Design review of a nanobody against a bacterial cupin domain-containing protein

Target sequence: MTSAYMQYPTGLDFCPLLEGLERDHCQCPHWGYVIEGSIRVNYEDGTEEVVGAGEIYYWPSGHTVFVEEAVKMVEFSPHDQMSQVLAHVVGKL

Starting nanobody, numbered sequentially along the chain: QVQLVESGGGLVQVGGSLRLSCVVSGSVSSINYIGWYRQAPGKRREMVADIYADLMLIYAGSVKGRFTISRDNAKKTSYLQMNNVKPEDTGVYYCRLTYGGDYWGQGTQVTVSS

The two are predicted to dock like this:
Amino acid sequence: MTSAYMQYPTGLDFCPLLEGLERDHCQCPHWGYVIEGSIRVNYEDGTEEVVGAGEIYYWPSGHTVFVEEAVKMVEFSPHDQMSQVLAHVVGKL
Amino acid sequence: QVQLVESGGGLVQVGGSLRLSCVVSGSVSSINYIGWYRQAPGKRREMVADIYADLMLIYAGSVKGRFTISRDNAKKTSYLQMNNVKPEDTGVYYCRLTYGGDYWGQGTQVTVSS
């Protein structure tokens, strides 16, 4: 497990950044807490949720995210899966 | 042709502070994708802090609130301010630049002693 603090700007869309991964979604599970802002997660089954400031979240395998309002957040993930996803996302930037 | 040189490492006492610098030279117009990584003996290299232009800023959870990454594009220099250091912060600190490819410095040793 690894933990990270992240800042993402309003409008950052991970959908195109996750293309090429299994089923074009992040398969790394995330547990976390949104400090500021809001972030929308979309799942492979078509459901979605919005996580706002002060809320704890769990995003299972098979998700994409869109930043609705610039976020500051803390997230816990399996180290090797997260490292692979981050490397993929960075290569798309 | 692109070189990264880290400096500012050394011996620091638990709870102390240290500032690392990474100077980028060569055919580089900006250091928009720059970060700091560390490696302790027998462990894999880990991200400490990463800047991806105006898109992402990421810190390892173990350093958030204690370390601050910054960059100065005019000087082509990144800084890692390390405050309230702990024994687990001991390791070789590397700066990384993505500019058409990945570039790494040779590292600077940080040793935290009690």

All structures and binding effects described here were computed, not measured.

1. The first mutant put isoleucine in place of Leu55 and serine in place of Leu57, both in the nanobody's CDR2. Predicted affinity was much lower than at the start, and no reliable pose emerged. Leu55 had only grazed the target, whereas Leu57 had rested against the target's Gln7 and shared a backbone hydrogen bond with it. Serine may have supported that pairing less well, though either replacement could have been responsible.

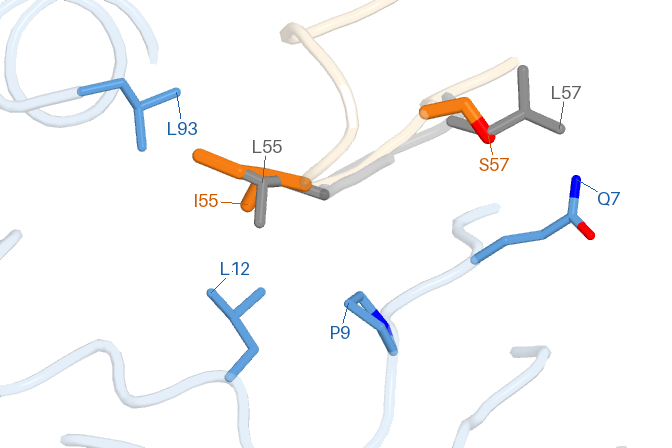
The replacements of Leu55 by isoleucine and Leu57 by serine are shown near target Gln7, Pro9, Leu12 and Leu93, with old side chains gray, new ones orange and target residues blue. Each close-up shows one of several predicted models, with close polar atoms joined by dashes; some don't hold up in repeat predictions, and the text doesn't count them.

2. Methionine in place of both Tyr52 and Tyr59 in CDR2 gave higher predicted affinity, making this mutant the current lead. Met52 kept the contact with the target's Val90 but not Leu93, while Met59 preserved the packing and backbone hydrogen bond with the target's Tyr5. Elsewhere, Leu55 reached target Pro9 and Met56 reached target Leu12 and Phe14, although Ile58 left target Leu86. Flexible side chains may have let CDR2 settle better against this nonpolar surface.

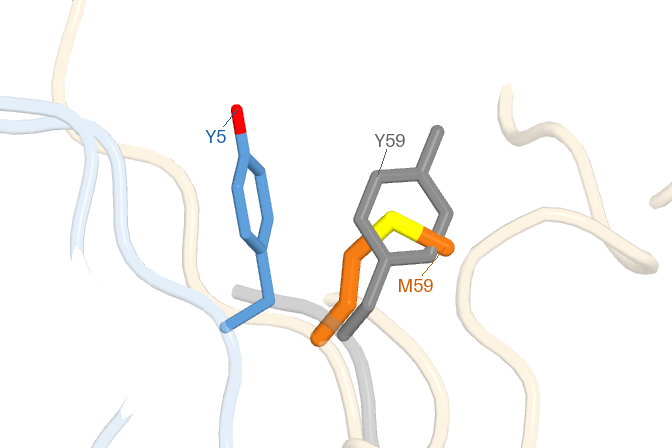
Methionine replaces Tyr59 beside target Tyr5.

3. With tyrosine in place of Met59 and isoleucine in place of Thr98 in CDR3, predicted affinity was far lower. Tyr59 met the target's Tyr5 as methionine had, and Ile98 packed against the target's Val90, which threonine had only brushed. These contacts did not account for the decline.

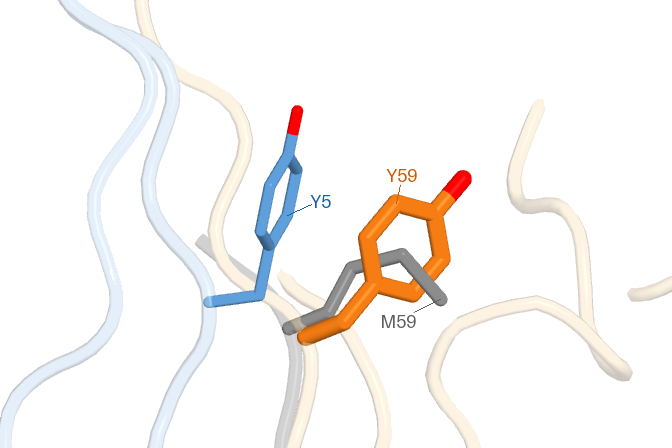
Tyrosine replaces Met59 beside target Tyr5.

4. Asparagine in place of Leu55, combined with tyrosine in place of Met59, lowered predicted affinity. Asn55 still lay against the target's Pro9, and Tyr59 kept its packing and backbone bond with the target's Tyr5. The unchanged partners left the loss unexplained.

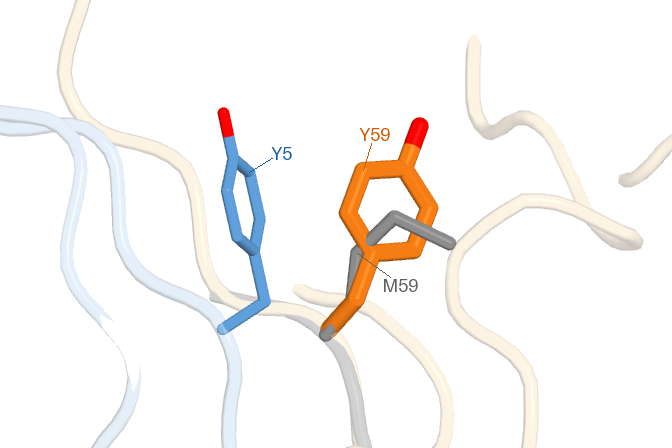
Tyrosine stands in place of Met59 next to target Tyr5.

5. The next mutant carried glutamate in place of Asp54 and glycine in place of Leu57. Its predicted affinity was much lower, with no dependable pose. Asp54 had scarcely reached the target's Pro9, but Leu57 had paired with the target's Gln7. Glycine removes the side chain and frees the backbone, which may have loosened that pairing.

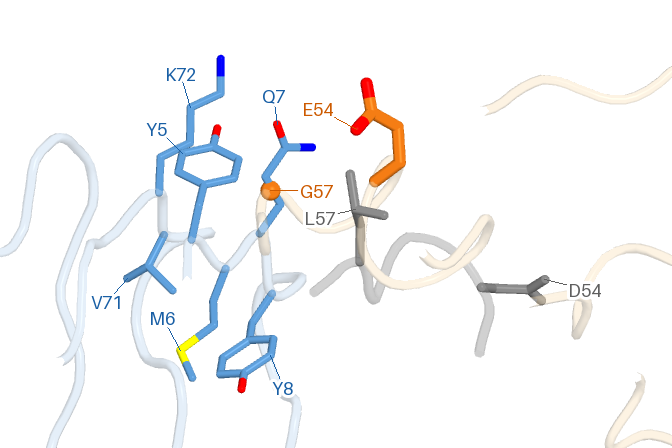
Glycine in place of Leu57 and glutamate in place of Asp54 are laid onto the earlier pose near target Tyr5, Met6, Gln7 and Tyr8.

6. Predicted affinity fell sharply with methionine in place of Leu55 and lysine in place of Ile58, and the complex could not be modelled with confidence. Leu55 had touched the target's Pro9, and Ile58 its Met6 and Tyr8. Methionine preserved nonpolar character, so the charge that lysine brought to a hydrophobic contact was the likelier cause.

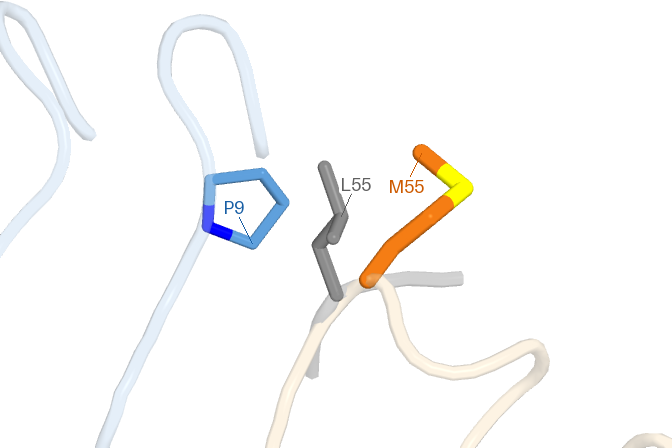
Methionine in place of Leu55 is laid onto the earlier pose beside target Pro9.

7. Aspartate in place of Met56 and isoleucine in place of Met59 gave far lower predicted affinity and an uncertain pose. Met56 had nestled among the target's Tyr8, Leu12 and Phe14, where a short, charged side chain would be costly to bury. The branched isoleucine might also have disturbed the pairing with the target's Tyr5.

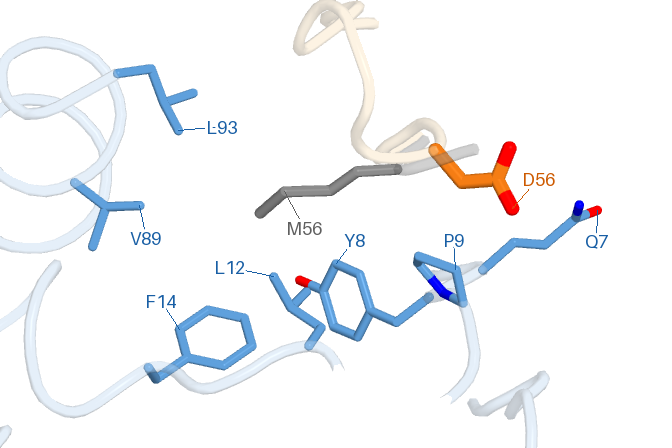
Aspartate replaces Met56 near target Tyr8, Leu12, Phe14 and Leu93.

8. For lysine in place of Leu57 and arginine in place of Thr98, predicted affinity was much lower and no convincing pose was found. Leu57 had lain against the target's Gln7, and Thr98 just within reach of its Val90. Neither partner offered a negative charge, so the added positive charges may have gone uncompensated.

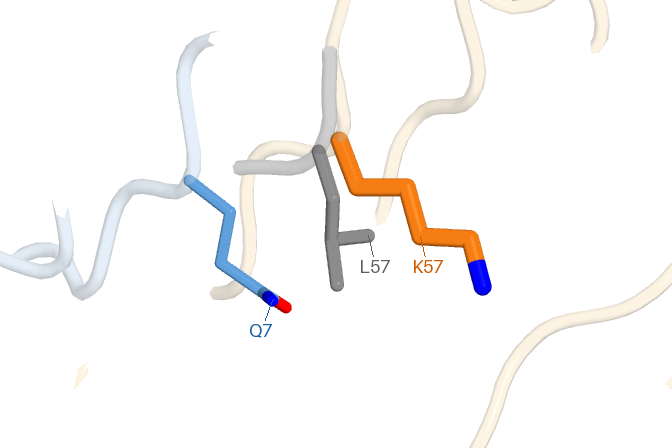
Lysine replaces Leu57 beside target Gln7.

9. Valine in place of Ile34 in CDR1, with asparagine in place of Leu55, produced higher predicted affinity, and this mutant became the current lead. Residue 34 had no persistent target contact in either form, so any effect was probably indirect. Asn55 lay against the target's Pro9 as leucine had. Asparagine often suits turns, but it had also been present in the fourth mutant, so the gain could not be assigned to it alone.

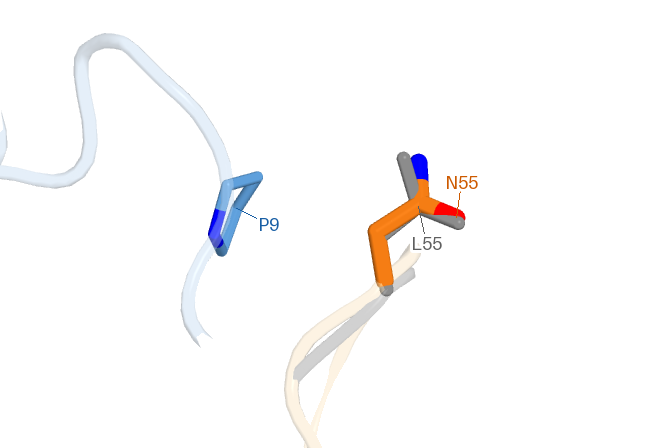
Asparagine replaces Leu55 beside target Pro9.

10. Predicted affinity was lower with tyrosine in place of Met52 and isoleucine in place of Thr98. In the current lead, Met52 touched the target's Val89, Val90 and Leu93, and tyrosine gave up Val89. Ile98 packed on the target's Val90, whereas threonine had grazed its Leu93. A rigid ring may have fitted this helical surface less well than methionine.

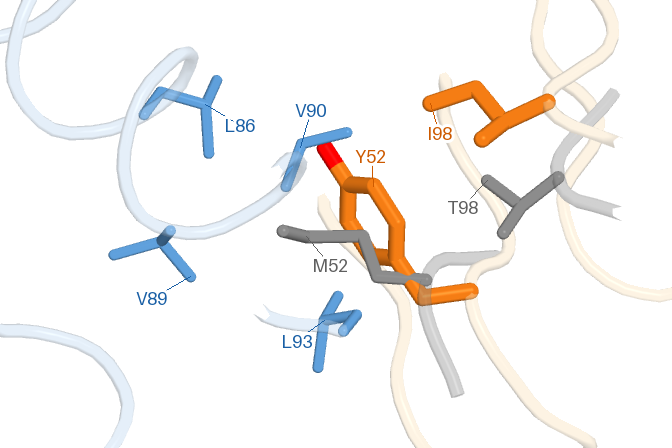
Tyrosine replaces Met52 and isoleucine replaces Thr98 near target Leu86, Val89, Val90 and Leu93.

11. Tyrosine in place of both Met52 and Met59 made predicted affinity far lower. Tyr52 again missed the target's Val89, and Asn55 left the target's Pro9. Tyr59 added packing on target Tyr5, which Met59 no longer provided in the current lead. Tyr33 packed on target Leu93 and hydrogen-bonded to its backbone, and Lys64 reached target Val74. The rings seemed to have shifted the nanobody into a poorer fit despite these new contacts.

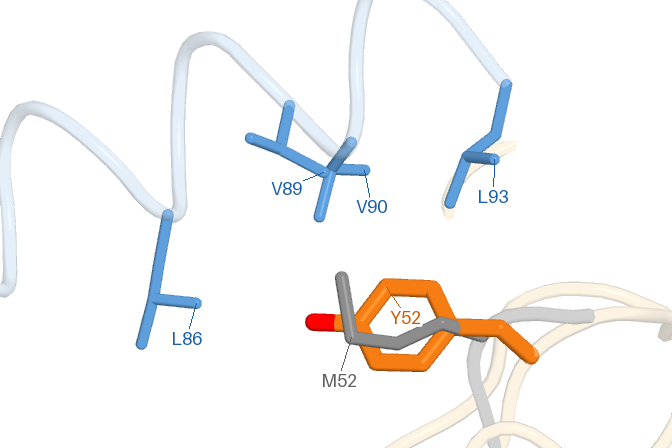
Tyrosine replaces Met52 near target Leu86, Val89, Val90 and Leu93.

12. Phenylalanine in place of Ile58 and tyrosine in place of Met59 left predicted affinity about unchanged, and the current lead was kept. Phe58 covered the target's Ala4, Met6 and Leu86 just as isoleucine had. Tyr59 added packing on target Tyr5, while Met52 lost target Leu93. The site around residue 58 apparently had room for a larger hydrophobic group.

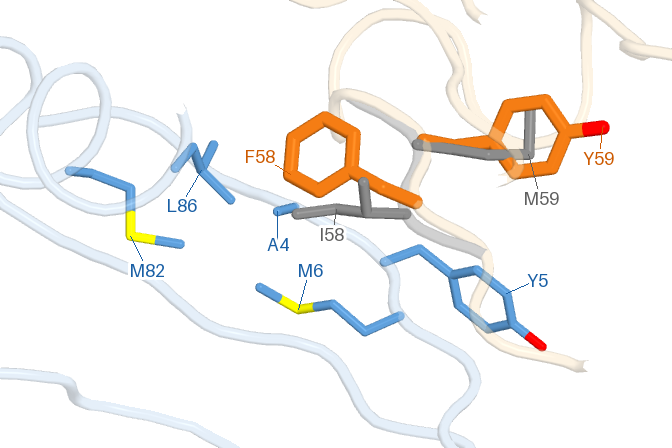
Phenylalanine replaces Ile58 and tyrosine replaces Met59 near target Ala4, Tyr5, Met6 and Leu86.

13. Serine in place of both Ala53 and Asn55 in CDR2 resulted in lower predicted affinity. Ser53 lost alanine's faint contact with the target's Leu93, while Ser55 stayed against the target's Pro9. Such small differences offered little explanation.

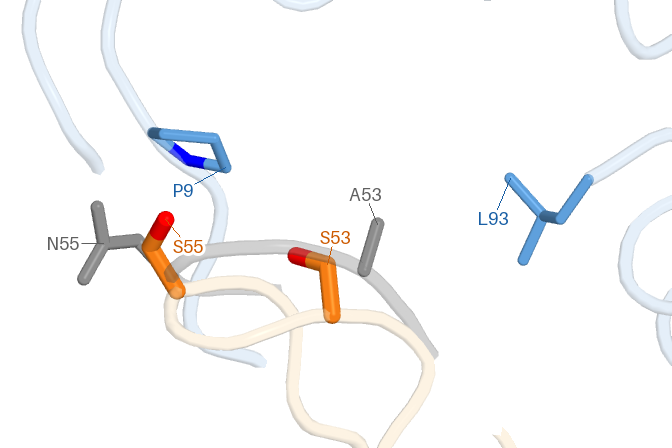
Serines replace Ala53 and Asn55 near target Pro9 and Leu93.

14. With valine in place of Leu57 and glycine in place of Asp102 in CDR3, predicted affinity was much lower and the pose was unresolved. Leu57 had paired with the target's Gln7, while Asp102 had only skimmed its Val90. Valine generally suits strands, so a CDR3 loosened by glycine was a plausible contributor, though the effects were not separated.

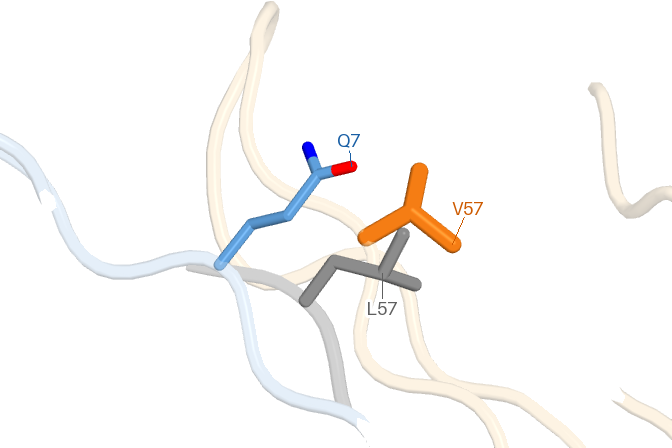
Valine in place of Leu57 is laid onto the earlier pose beside target Gln7.

15. Arginine in place of Asn55 and isoleucine in place of Arg96 in CDR3 sent predicted affinity far lower. Arg55 remained on the target's Pro9, but Ile96 lost the contact that the long arginine chain had made with the target's Val90. Thr98 took up Val90, Tyr33 met target Leu93, and Arg44 met target His79. The lost reach at position 96 or the new bulk and charge at 55 may have outweighed these additions.

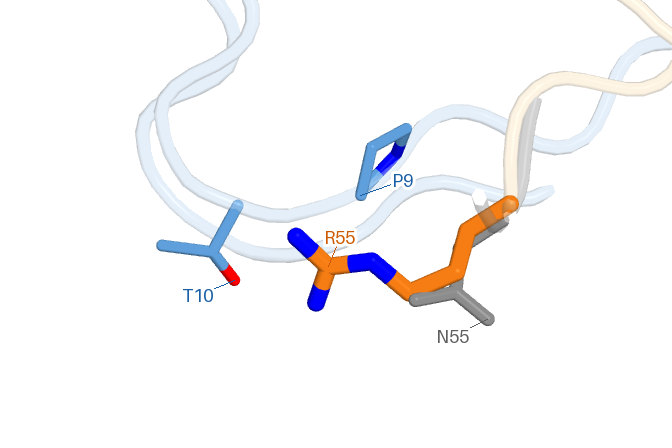
Arginine replaces Asn55 near target Pro9 and Thr10.

16. Predicted affinity was much lower for aspartate in place of both Asn55 and Met59. Asp55 still touched the target's Pro9, and Asp59 kept the backbone hydrogen bond to the target's Tyr5. With the contacts intact, the penalty may have come from drawing charged groups out of water beside uncharged partners.

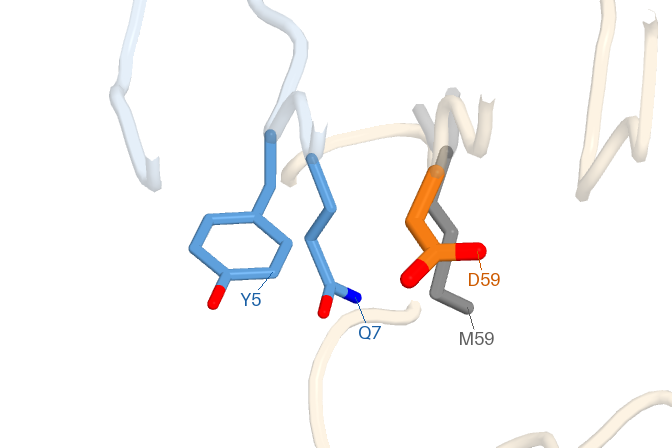
Aspartate replaces Met59 near target Tyr5 and Gln7.

17. Histidine in place of Leu57 and glutamate in place of Asp102 gave higher predicted affinity, and the mutant took over as the current lead. His57 kept the backbone bond with the target's Gln7 without leucine's packing. Glu102, like aspartate, only skimmed the target's Val90, and Met52 lost target Leu93. The contacts did not explain the gain, but suggested that packing on Gln7 was dispensable.

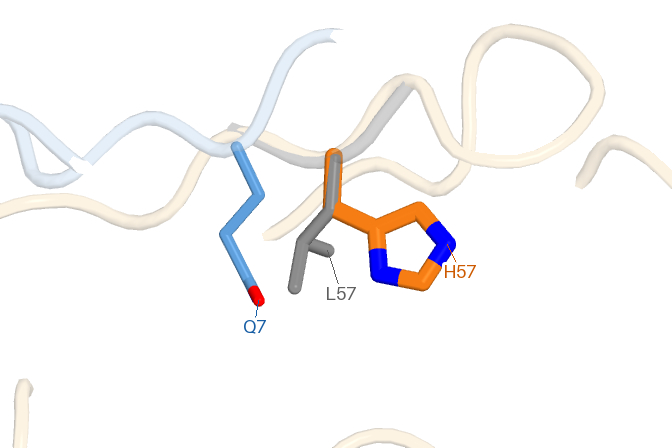
Histidine replaces Leu57 beside target Gln7.

18. On this background, tyrosine in place of both Met52 and Met59 made predicted affinity much lower. Tyr52 spread from the target's Val90 to its Leu86 and Leu93, and Tyr59 packed on its Tyr5. Tyr33, Ile58 and Lys64 gained target Leu93, Tyr8 and Val74, respectively. However, Met47 lost target Leu86, Met56 lost target Leu93, and Ile58 lost target Ala4. The rings appeared to gain contacts at their neighbors' expense.

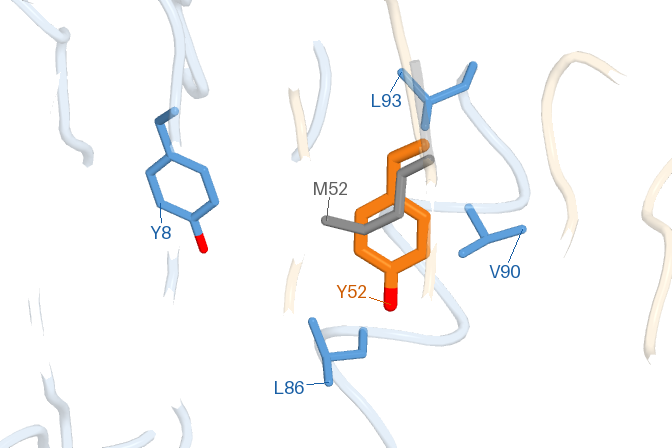
Tyrosine replaces Met52 near target Tyr8, Leu86, Val90 and Leu93.

19. Serine in place of Asn55 and valine in place of His57 yielded lower predicted affinity. Ser55 stayed on the target's Pro9 and Val57 kept the backbone bond to its Gln7, so the contacts gave no clear reason. Valine was evidently compatible with the modelled pairing here, unlike in the uncertain complex where it had accompanied Gly102.

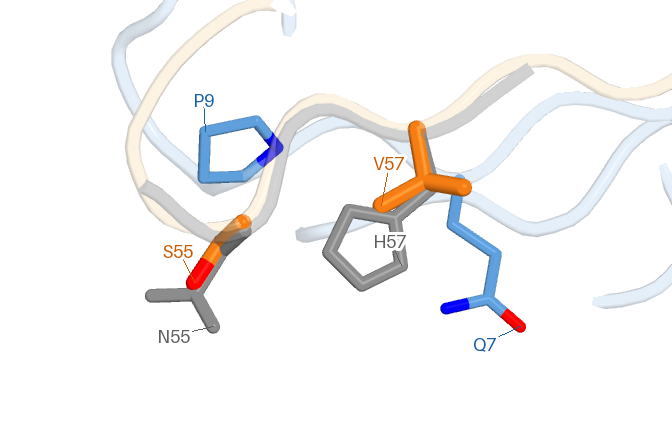
Valine replaces His57 and serine replaces Asn55 near target Gln7 and Pro9.

The best design was the seventeenth mutant, carrying Val34, Met52, Asn55, His57, Met59 and Glu102. Its predicted affinity was far higher than at the start, and its interface was modelled with confidence.

Final sequence: QVQLVESGGGLVQVGGSLRLSCVVSGSVSSINYVGWYRQAPGKRREMVADIMADNMHIMAGSVKGRFTISRDNAKKTSYLQMNNVKPEDTGVYYCRLTYGGEYWGQGTQVTVSS

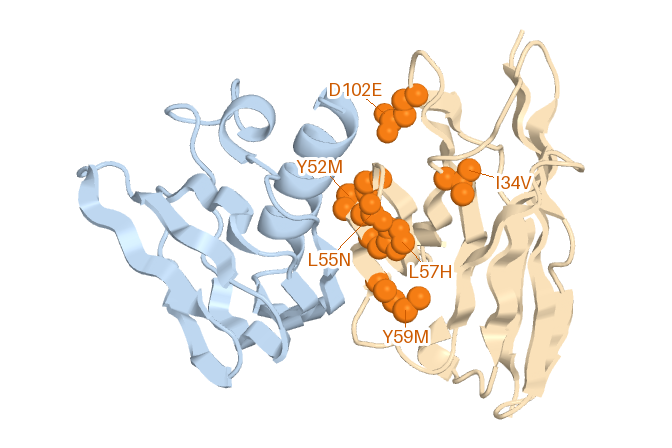
The final complex is shown with the target pale blue, the nanobody pale orange and the side chains that differ from the start as orange spheres.

The predictions favored a binder that paired with the target's N-terminal strand, through backbone hydrogen bonds from His57 to target Gln7, Met59 to target Tyr5 and Gly61 to target Ser3. Hydrophobic side chains suited the positions alongside: Met56 against target Tyr8, Leu12, Phe14 and Leu93, and isoleucine or phenylalanine at 58 against target Ala4 and Met6. Asn55 rested on target Pro9, and Lys64 on target Tyr5. On the target's helical face, long, flexible side chains were favored, with Met52 and Arg96 on Val90 and Met47 on Leu86, while Arg44 formed a salt bridge to target Asp80.

The predictions argued against restoring the tyrosines at binder positions 52 and 59 together, introducing charged side chains at 55 through 59, or placing serine or glycine at 57. Mutants with Ser55, Ile96, Ile98, Arg98 or Gly102 also had lower predicted affinity. Because every replacement came with another, these preferences were firmer for combinations than for single residues.